# Reading a minibinder's interface with SsrA-binding protein

The surface of interest on SsrA-binding protein, from the Patescibacteria group, combines strands and loops bearing leucine and valine with patches rich in lysine, arginine and histidine. An 83-residue minibinder covers it.

Target sequence: MNVIAENRKALFNFKIQEKFEAGLVLTGPEVKSVKKGSVNLQGSYVMPRGRELWITGCHIAPYGPAKGAQKNYDPKRDRKLLLTHKELSYLLGKSSAKGLTIVPMAVYTTHRLVKVQIAVAVGKNRQDKRVSIKQREVARDIRRSLKY

Starting binder: MGKFRIKAYRPEDQDPDNEDDNYPILWLKDEEKDNYWKPLGQRDGNPVSEDFLNDIRALAIEEFGATPEEADAIAREALRQIQ

This is the structural model for those sequences.
């Protein structure tokens, strides 16, 4: 497994409940851009469209050597997730539940095949975010004196 | 392939002007375990290359528990479905 990109802000903003491995429908130039690390998951999320799940807001840069293969390319175009029908049915149900969201967590390869990890998550409240900030500050500078 | 089935196809929105960008979507199913199509993902590169086929074989063995003979049959069937 080779991790290409991580959604680090998601760990700060969400409490992660469940994780799933999914495929992602990409064009050829997009696969090449992703494998070069030209992908940004920050601010992206998973949305239902009928009986499908799609990633919204994920940025994949155009692949420079692609010689016209990416005419009128939108780097933030929505992209379809590939899941088993059991996982898809389950996650469609979760996407409609109040207080839950589905967020992309990481893009990686297994045997050079591009995959994405998604997660069912709930938003952190202000107190949960403060605890996470304190834990990072303790790990870095060993000081517990808070500015706040 | 024994209990395994493979499905391989190109995405519908592939640029028809760039036919050399051939990177199929791959699915694998174990008919004896859970009988669900599982996505394998996509990779770049020539899908008729031995290197591409070796990655499919390795994934089938390491993640699905295929025998080497089953993995070889899976890779050859994926190649046949792609072109």
């Amino acid at each position: 497994m080779n991790v290409i990109a991580e959604n680090r802000k998601a760990l700060f903003n969400f409490k992660i409940q469940e994780k799933f491995e999914a495929g992602l429908v990409l064009t050829g130039p997009e696969v090449k851009s992703v494998k070069k690390g030209s992908v940004n998951l920050q601010g992206s999320y998973v949305m239902p469209r009928g009986r499908e799940l799609w990633i919204t807001g994920c940025h994949i840069a155009p692949y420079g050597p692609a010689k016209g293969a990416q005419k009128n390319y939108d780097p933030k175009r929505d992209r379809k997730l590939l899941l088993t029908h059991k996982e898809l049915s389950y996650l469609l149900g979760k996407s409609s539940a109040k207080g839950l969201t589905i967020v992309p967590m990481a893009v990686y390869t297994t045997h050079r095949l591009v995959k994405v990890q998604i997660a069912v998550a709930v938003g952190k409240n202000r107190q949960d975010k403060r605890v996470s900030i304190k834990q990072r500050e303790v790990a870095r500078d060993i000081r517990r004196s808070l500015k706040y | 392939m024994g209990k395994f089935r493979i499905k391989a196809y190109r995405p519908e929105d592939q640029d028809p002007d760039n036919e050399d960008d051939n990177y199929p979507i791959l699915w694998l199913k174990d008919e004896e375990k859970d009988n669900y199509w599982k996505p394998l993902g996509q990779r770049d590169g020539n899908p008729v290359s031995e290197d591409f086929l070796n990655d499919i074989r390795a994934l089938a063995i390491e993640e699905f528990g295929a025998t080497p003979e089953e993995a070889d049959a899976i890779a050859r069937e994926a190649l046949r479905q792609i072109q």

All structures and binding outcomes here are computed predictions, not measurements. Each round changes the binder that is the running best, initially the starting design.

## Round 1

Binder Asp21 grazes target Gly28 and Pro29, while binder Leu40, in strand 3, grazes target Leu113 and Lys115. Would D21R with L40S be a step backward?

Yes, predicted binding worsens sharply, and no reliable complex emerges. Such light contacts explain little, though serine might deprive the binder's fold of hydrophobic packing.

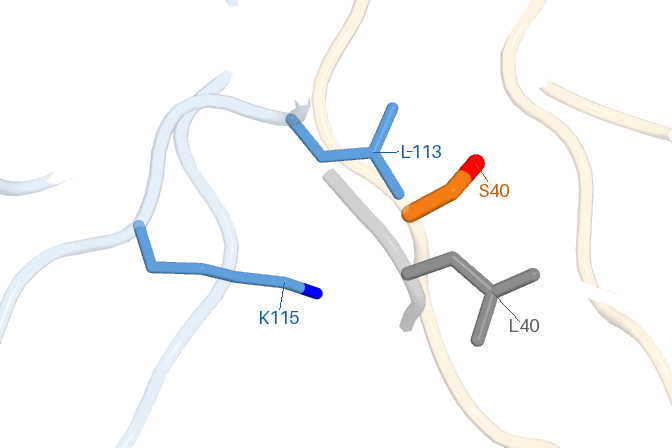
L40S beside target Leu113 and Lys115, with the old side chain gray, the new one orange and target residues blue. Throughout, dashed lines are the polar contacts of just the one model drawn; the text goes by what most predictions agree on, which may be fewer bonds.

## Round 2

In binder helix 1, Asp55 and Ala58 rest against target His111, and the aspartate pairs with target Arg112. Which way does binding move with D55R and A58L?

Steeply downward in the prediction, leaving the binder's placement uncertain. Arginine may repel Arg112, or leucine may crowd His111.

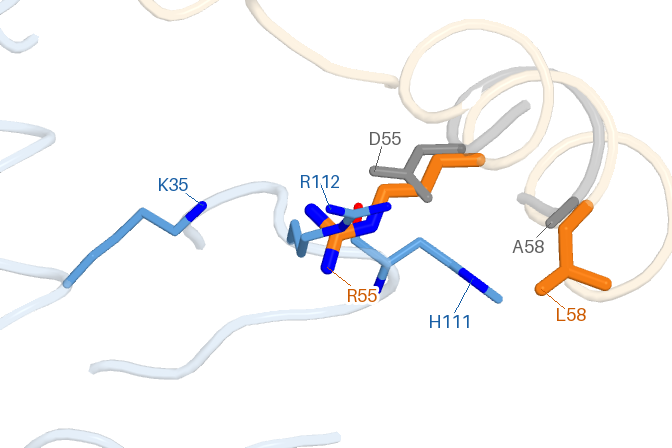
D55R and A58L laid onto the earlier pose, near target His111 and Arg112.

## Round 3

Binder loop residue Tyr23 lies against target Gly28 and Val31, while binder Leu40 skims target Leu113 and Lys115. How is binding affected by Y23L with L40V?

Negatively, by prediction. Both replacements keep the same neighbors, so the contacts do not explain the decline. Smaller side chains may simply fit less snugly.

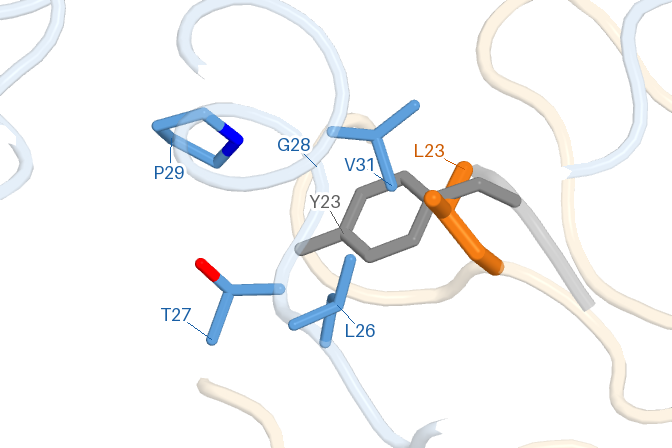
Y23L beside target Gly28 and Val31.

## Round 4

Binder Trp37 brushes target Thr84. Binder Gln42, in strand 3, hydrogen-bonds to the backbone of target Leu26 and pairs backbone to backbone with target Val114. What's the verdict on W37L with Q42E?

Unfavorable, with much weaker predicted binding and no dependable pose. Glutamate lacks glutamine's side-chain hydrogen-bond donor, which may matter, although losing tryptophan could also unsettle the fold.

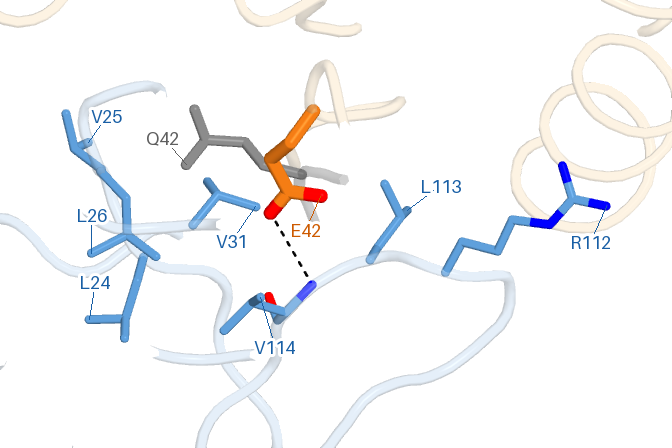
Q42E near target Leu26 and Val114.

## Round 5

Leu59, in binder helix 1, nestles against target His111 and Leu113. Is L59R likely to reinforce the interaction?

No, it is predicted to undermine it severely, and no clear docking remains. A long, positive side chain probably suits neither the hydrophobic contact nor the basic surroundings.

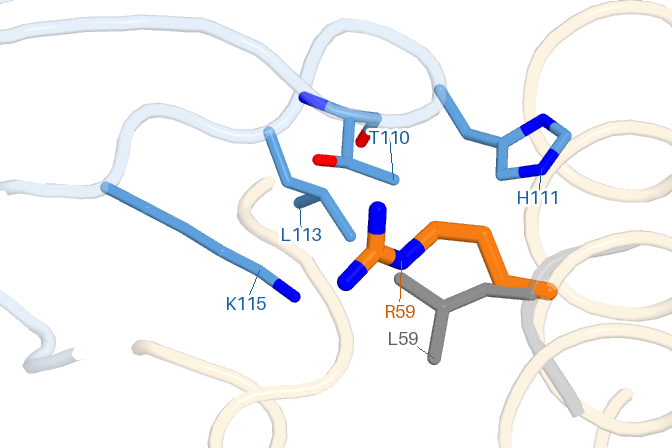
L59R laid onto the earlier pose, near target His111 and Leu113.

## Round 6

Binder Gln42 bonds to the target backbone at Leu26 and Val114. Binder Glu63, in helix 1, forms a salt bridge with target Lys115 but sits near target Glu21. What would you anticipate from Q42D with E63T?

A large decline in computed binding, without a convincing complex. Aspartate may be unable to replace glutamine's side-chain bond, and threonine cannot form the salt bridge.

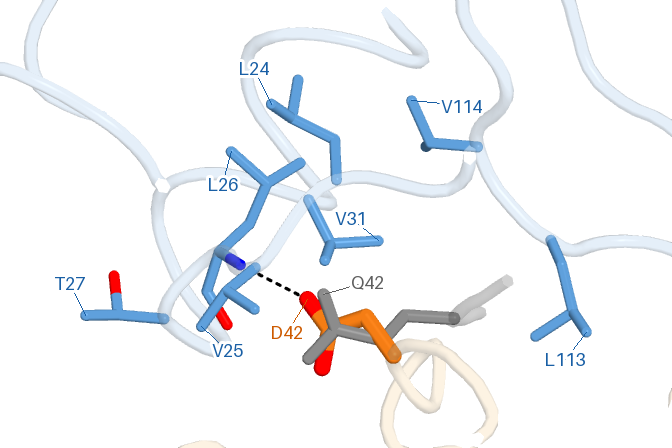
Q42D near target Leu26 and Val114.

## Round 7

Binder Asp21 lightly touches target Gly28 and Pro29, as binder Leu40 does target Leu113 and Lys115. Would D21T with L40F set the binder back?

Yes, modelled binding worsens greatly, and the pose becomes unreliable. The aromatic ring may fit poorly, but this pair cannot separate that from the lost charge.

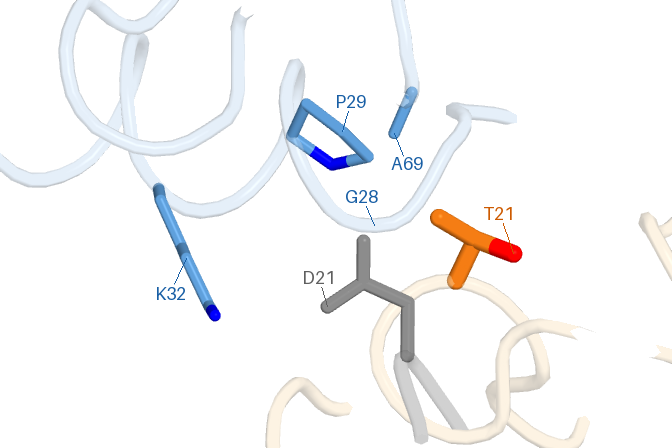
D21T near target Gly28, Pro29 and Lys32.

## Round 8

Binder loop residue Asn18 grazes target Ala69, and Pro39, in binder strand 3, sits against target Leu82 and Leu83. In which direction do N18M and P39V send binding?

Far downward in the prediction, with no settled arrangement. Proline's compact ring may suit the leucines or shape the strand, though methionine could share the blame.

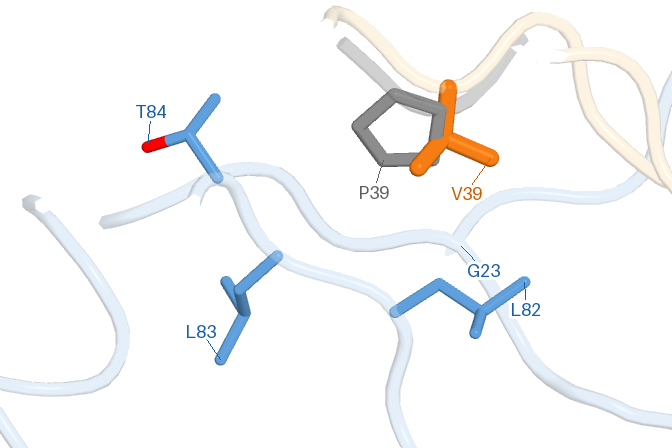
P39V beside target Leu82 and Leu83.

## Round 9

Binder Leu40 skims target Leu113 and Lys115. Farther along the strand, Arg43 leans on target Leu113 and the like-charged Arg112. How do L40F and R43K affect binding?

Very negatively, by prediction, and the binder finds no trustworthy position. Lysine preserves the charge, so the bulkier phenylalanine is the likelier suspect.

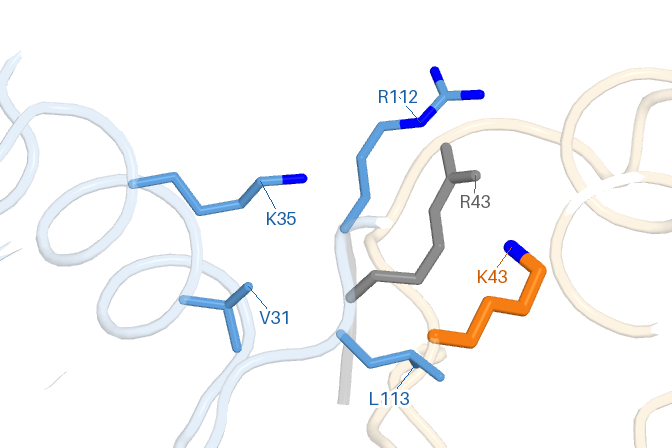
R43K laid onto the earlier pose, near target Arg112 and Leu113.

## Round 10

Binder Asp55 touches target His111 and forms a salt bridge with target Arg112. What's the verdict on D55G?

Favorable: predicted binding improves, and this becomes the running best. Glycine hardly reaches His111, but binder Tyr23 now meets target Lys32, and the backbones of binder Leu40 and Asp44 gain hydrogen bonds to target Lys115 and Arg112, respectively. Binder Asp44 loses its salt bridge to target Lys35, and binder Ala58 eases off His111. Removing the side chain may let the binder settle into better backbone pairing.

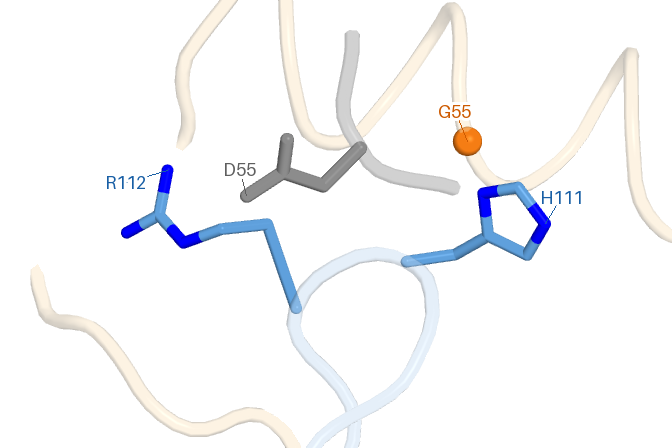
D55G beside target His111 and Arg112.

## Round 11

Gly41, in binder strand 3, just reaches target Leu113 and Val114, while binder Ala58 grazes target His111. Are G41I and A58L likely to strengthen the interaction?

No, it is predicted to weaken drastically, with no credible pose. Either larger side chain could hold the partners apart.

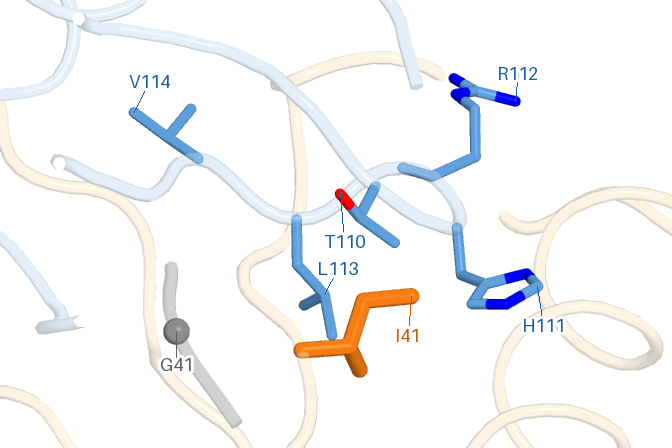
G41I laid onto the earlier pose, near target Leu113 and Val114.

## Round 12

Binder loop residue Asp13 brushes target Thr27, and binder Tyr23 covers target Gly28, Val31 and Lys32. What would you expect from D13S with Y23K?

A steep predicted decline, with the docking unresolved. Lysine replaces a broad ring with a positive charge near Lys32, a plausible cause, though D13S may contribute.

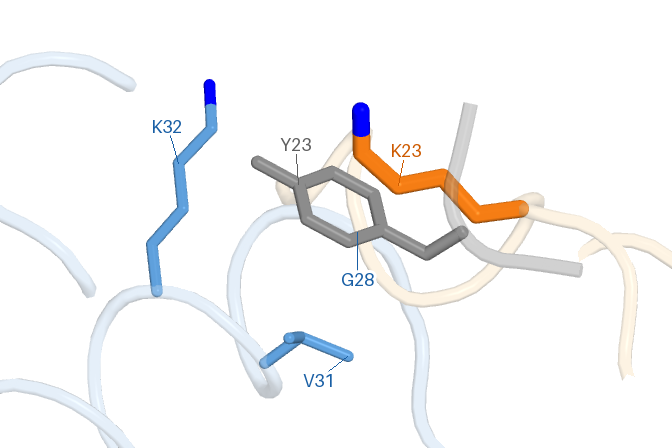
Y23K laid onto the earlier pose, near target Gly28, Val31 and Lys32.

## Round 13

Binder Pro39 now contacts target Leu82, Leu83 and Thr84. Would P39F be a step backward?

Yes, a long one: computed binding worsens and no reliable complex forms. As P39V also suggests, hydrophobicity seems insufficient here without proline's shape or backbone constraint.

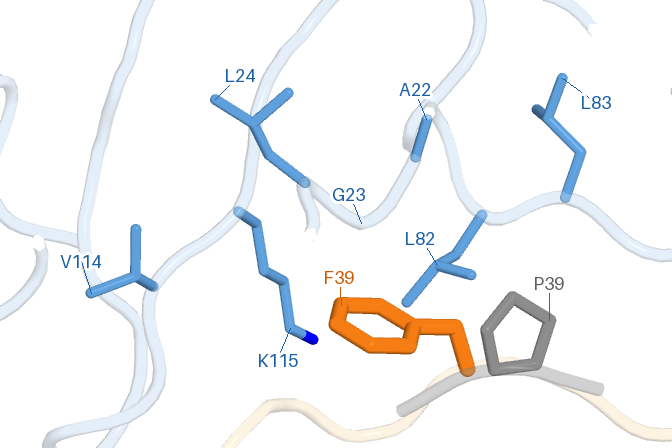
P39F near target Leu82 and Leu83.

## Round 14

Binder Gln42 rests on target Leu26 and bonds to the target backbone there and at Val114. Binder Leu59 touches target His111. Which way does binding go with Q42R and L59F?

Sharply downward in the prediction, leaving no clear placement. Both add bulk where space may be limited, and arginine brings positive charge toward a basic surface.

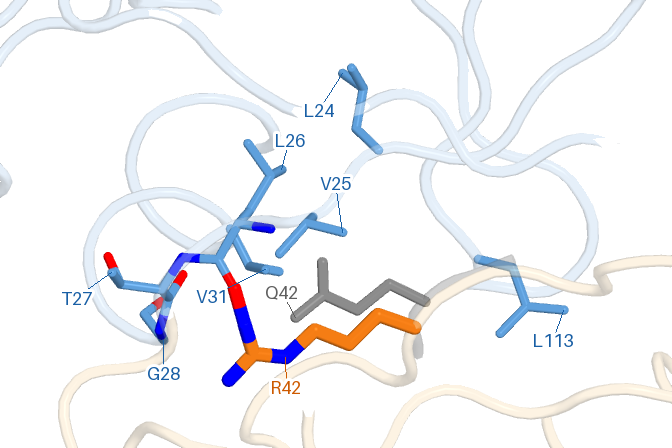
Q42R near target Val25, Leu26 and Val31.

## Round 15

The backbone of binder Leu40 hydrogen-bonds to target Lys115. How is binding affected by L40F alone?

Very negatively, by prediction, with no dependable pose. Phenylalanine is thus harmful by itself here and may account for rounds 7 and 9. Its ring might distort the strand or its fit against the target.

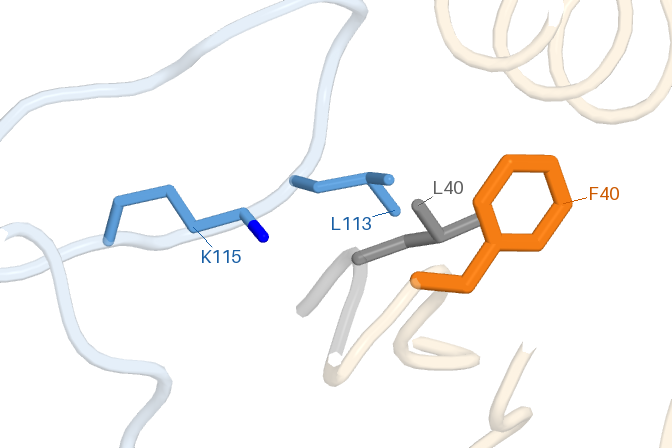
L40F beside target Leu113 and Lys115.

## Round 16

In the running best, loop residue Tyr36 has no lasting target contact, and binder Leu59 rests on target His111. What's the verdict on Y36E with L59V?

Highly favorable: predicted binding improves greatly, and both changes carry forward. Binder Glu36 hydrogen-bonds to target Thr84 and the backbone of His85 and Lys86, lies against Thr84 and Lys86, and forms a salt bridge with that lysine. Binder Val59 keeps the His111 contact, while binder Leu40 loses its bond to target Lys115.

A carboxylate suits the start of a helix, where backbone NH groups lack partners. That probably explains much of the gain, although valine's share is not isolated.

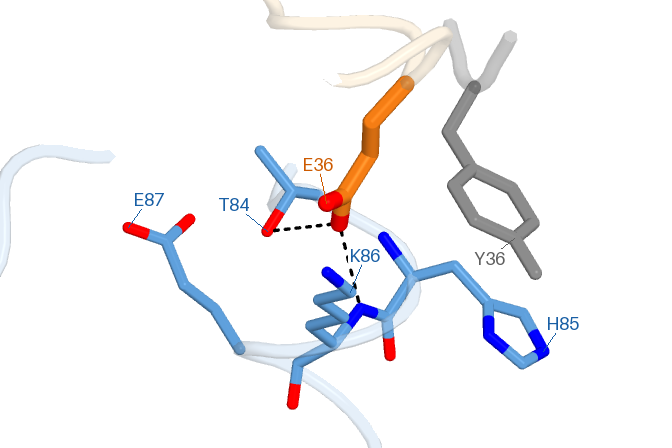
Y36E beside target Thr84, His85 and Lys86.

## Round 17

Binder Arg43 presses against the like-charged target Arg112. Binder loop residue Asp44 touches target Lys35 and Arg112, bonds to both through its backbone, and forms a salt bridge with Arg112. Are R43F and D44E likely to reinforce the interaction?

Yes, it is predicted to strengthen, and both join the running best. Binder Phe43 lies against target Arg112 and Leu113. Binder Glu44 keeps both neighbors and the backbone pairing with Arg112, but neither the salt bridge nor the bond to Lys35. Binder Glu63 also no longer sits near target Glu21. Trading repulsion for aromatic packing is a plausible reason, though neither change is tested alone.

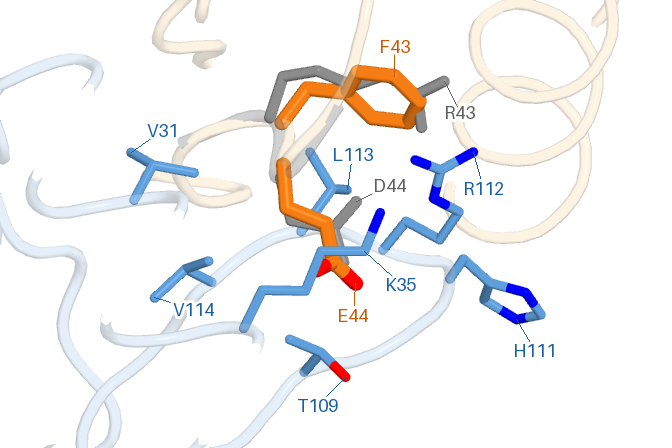
R43F and D44E near target Lys35, Arg112 and Leu113.

## Round 18

In binder strand 2, Ile25 spans target Val25 and Leu82, while binder Leu26 grazes target Leu113. What would you anticipate from I25V with L26I?

A large decline in predicted binding. The new valine keeps Leu82 but loses target Val25, and the new isoleucine makes no consistent target contact. The shorter side chain may leave a hydrophobic gap, or altered branching next door may disturb the sheet.

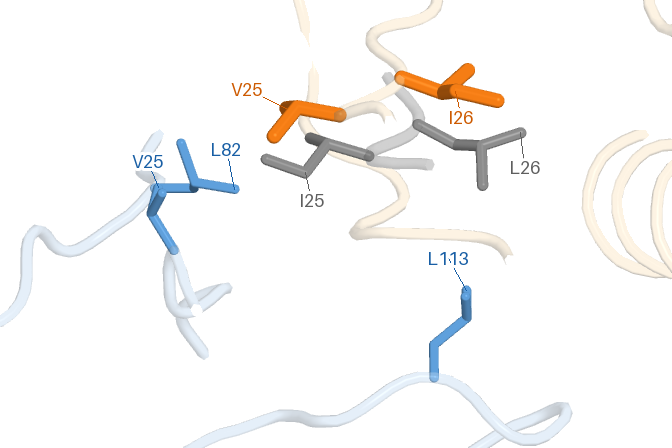
I25V and L26I near target Val25, Leu82 and Leu113.

## What this target wants

The overall best comes from round 17. It carries Y36E, R43F, D44E, D55G and L59V, and is predicted to bind far better than the start, with a confidently modelled interface.

Final binder: MGKFRIKAYRPEDQDPDNEDDNYPILWLKDEEKDNEWKPLGQFEGNPVSEDFLNGIRAVAIEEFGATPEEADAIAREALRQIQ

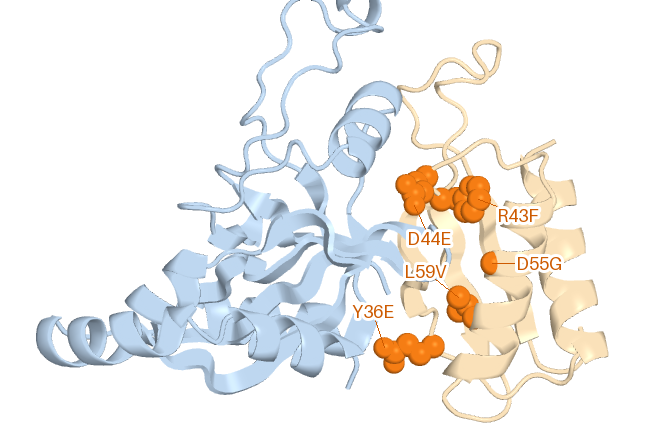
The final complex, with the target pale blue, the binder pale orange and side chains that differ from the start as orange spheres.

The predictions favor a closely fitted hydrophobic center: binder Ile25, Trp27 and Pro39 over the target's Val25, Leu82 and Leu83 patch, with binder Tyr23 on the helix bearing target Val31. Binder Gln42 and Glu44 supply hydrogen bonds to the target backbone.

Around this center, the favored design has a carboxylate at binder position 36 for target Thr84 through Lys86, and an aromatic ring at 43 for target Arg112 and Leu113. Glycine at binder position 55 and a modest aliphatic residue at 59 face target His111. Acidic binder residues Asp20, Asp51 and Glu62 meet target Lys32, Arg112 and His111, respectively.

The predictions argue most directly against phenylalanine at binder positions 39 or 40 and arginine at 59. Paired changes also suggest, less surely, avoiding replacement of binder Gln42 or Tyr23, a shorter side chain at 25, and added bulk at 41 or 58.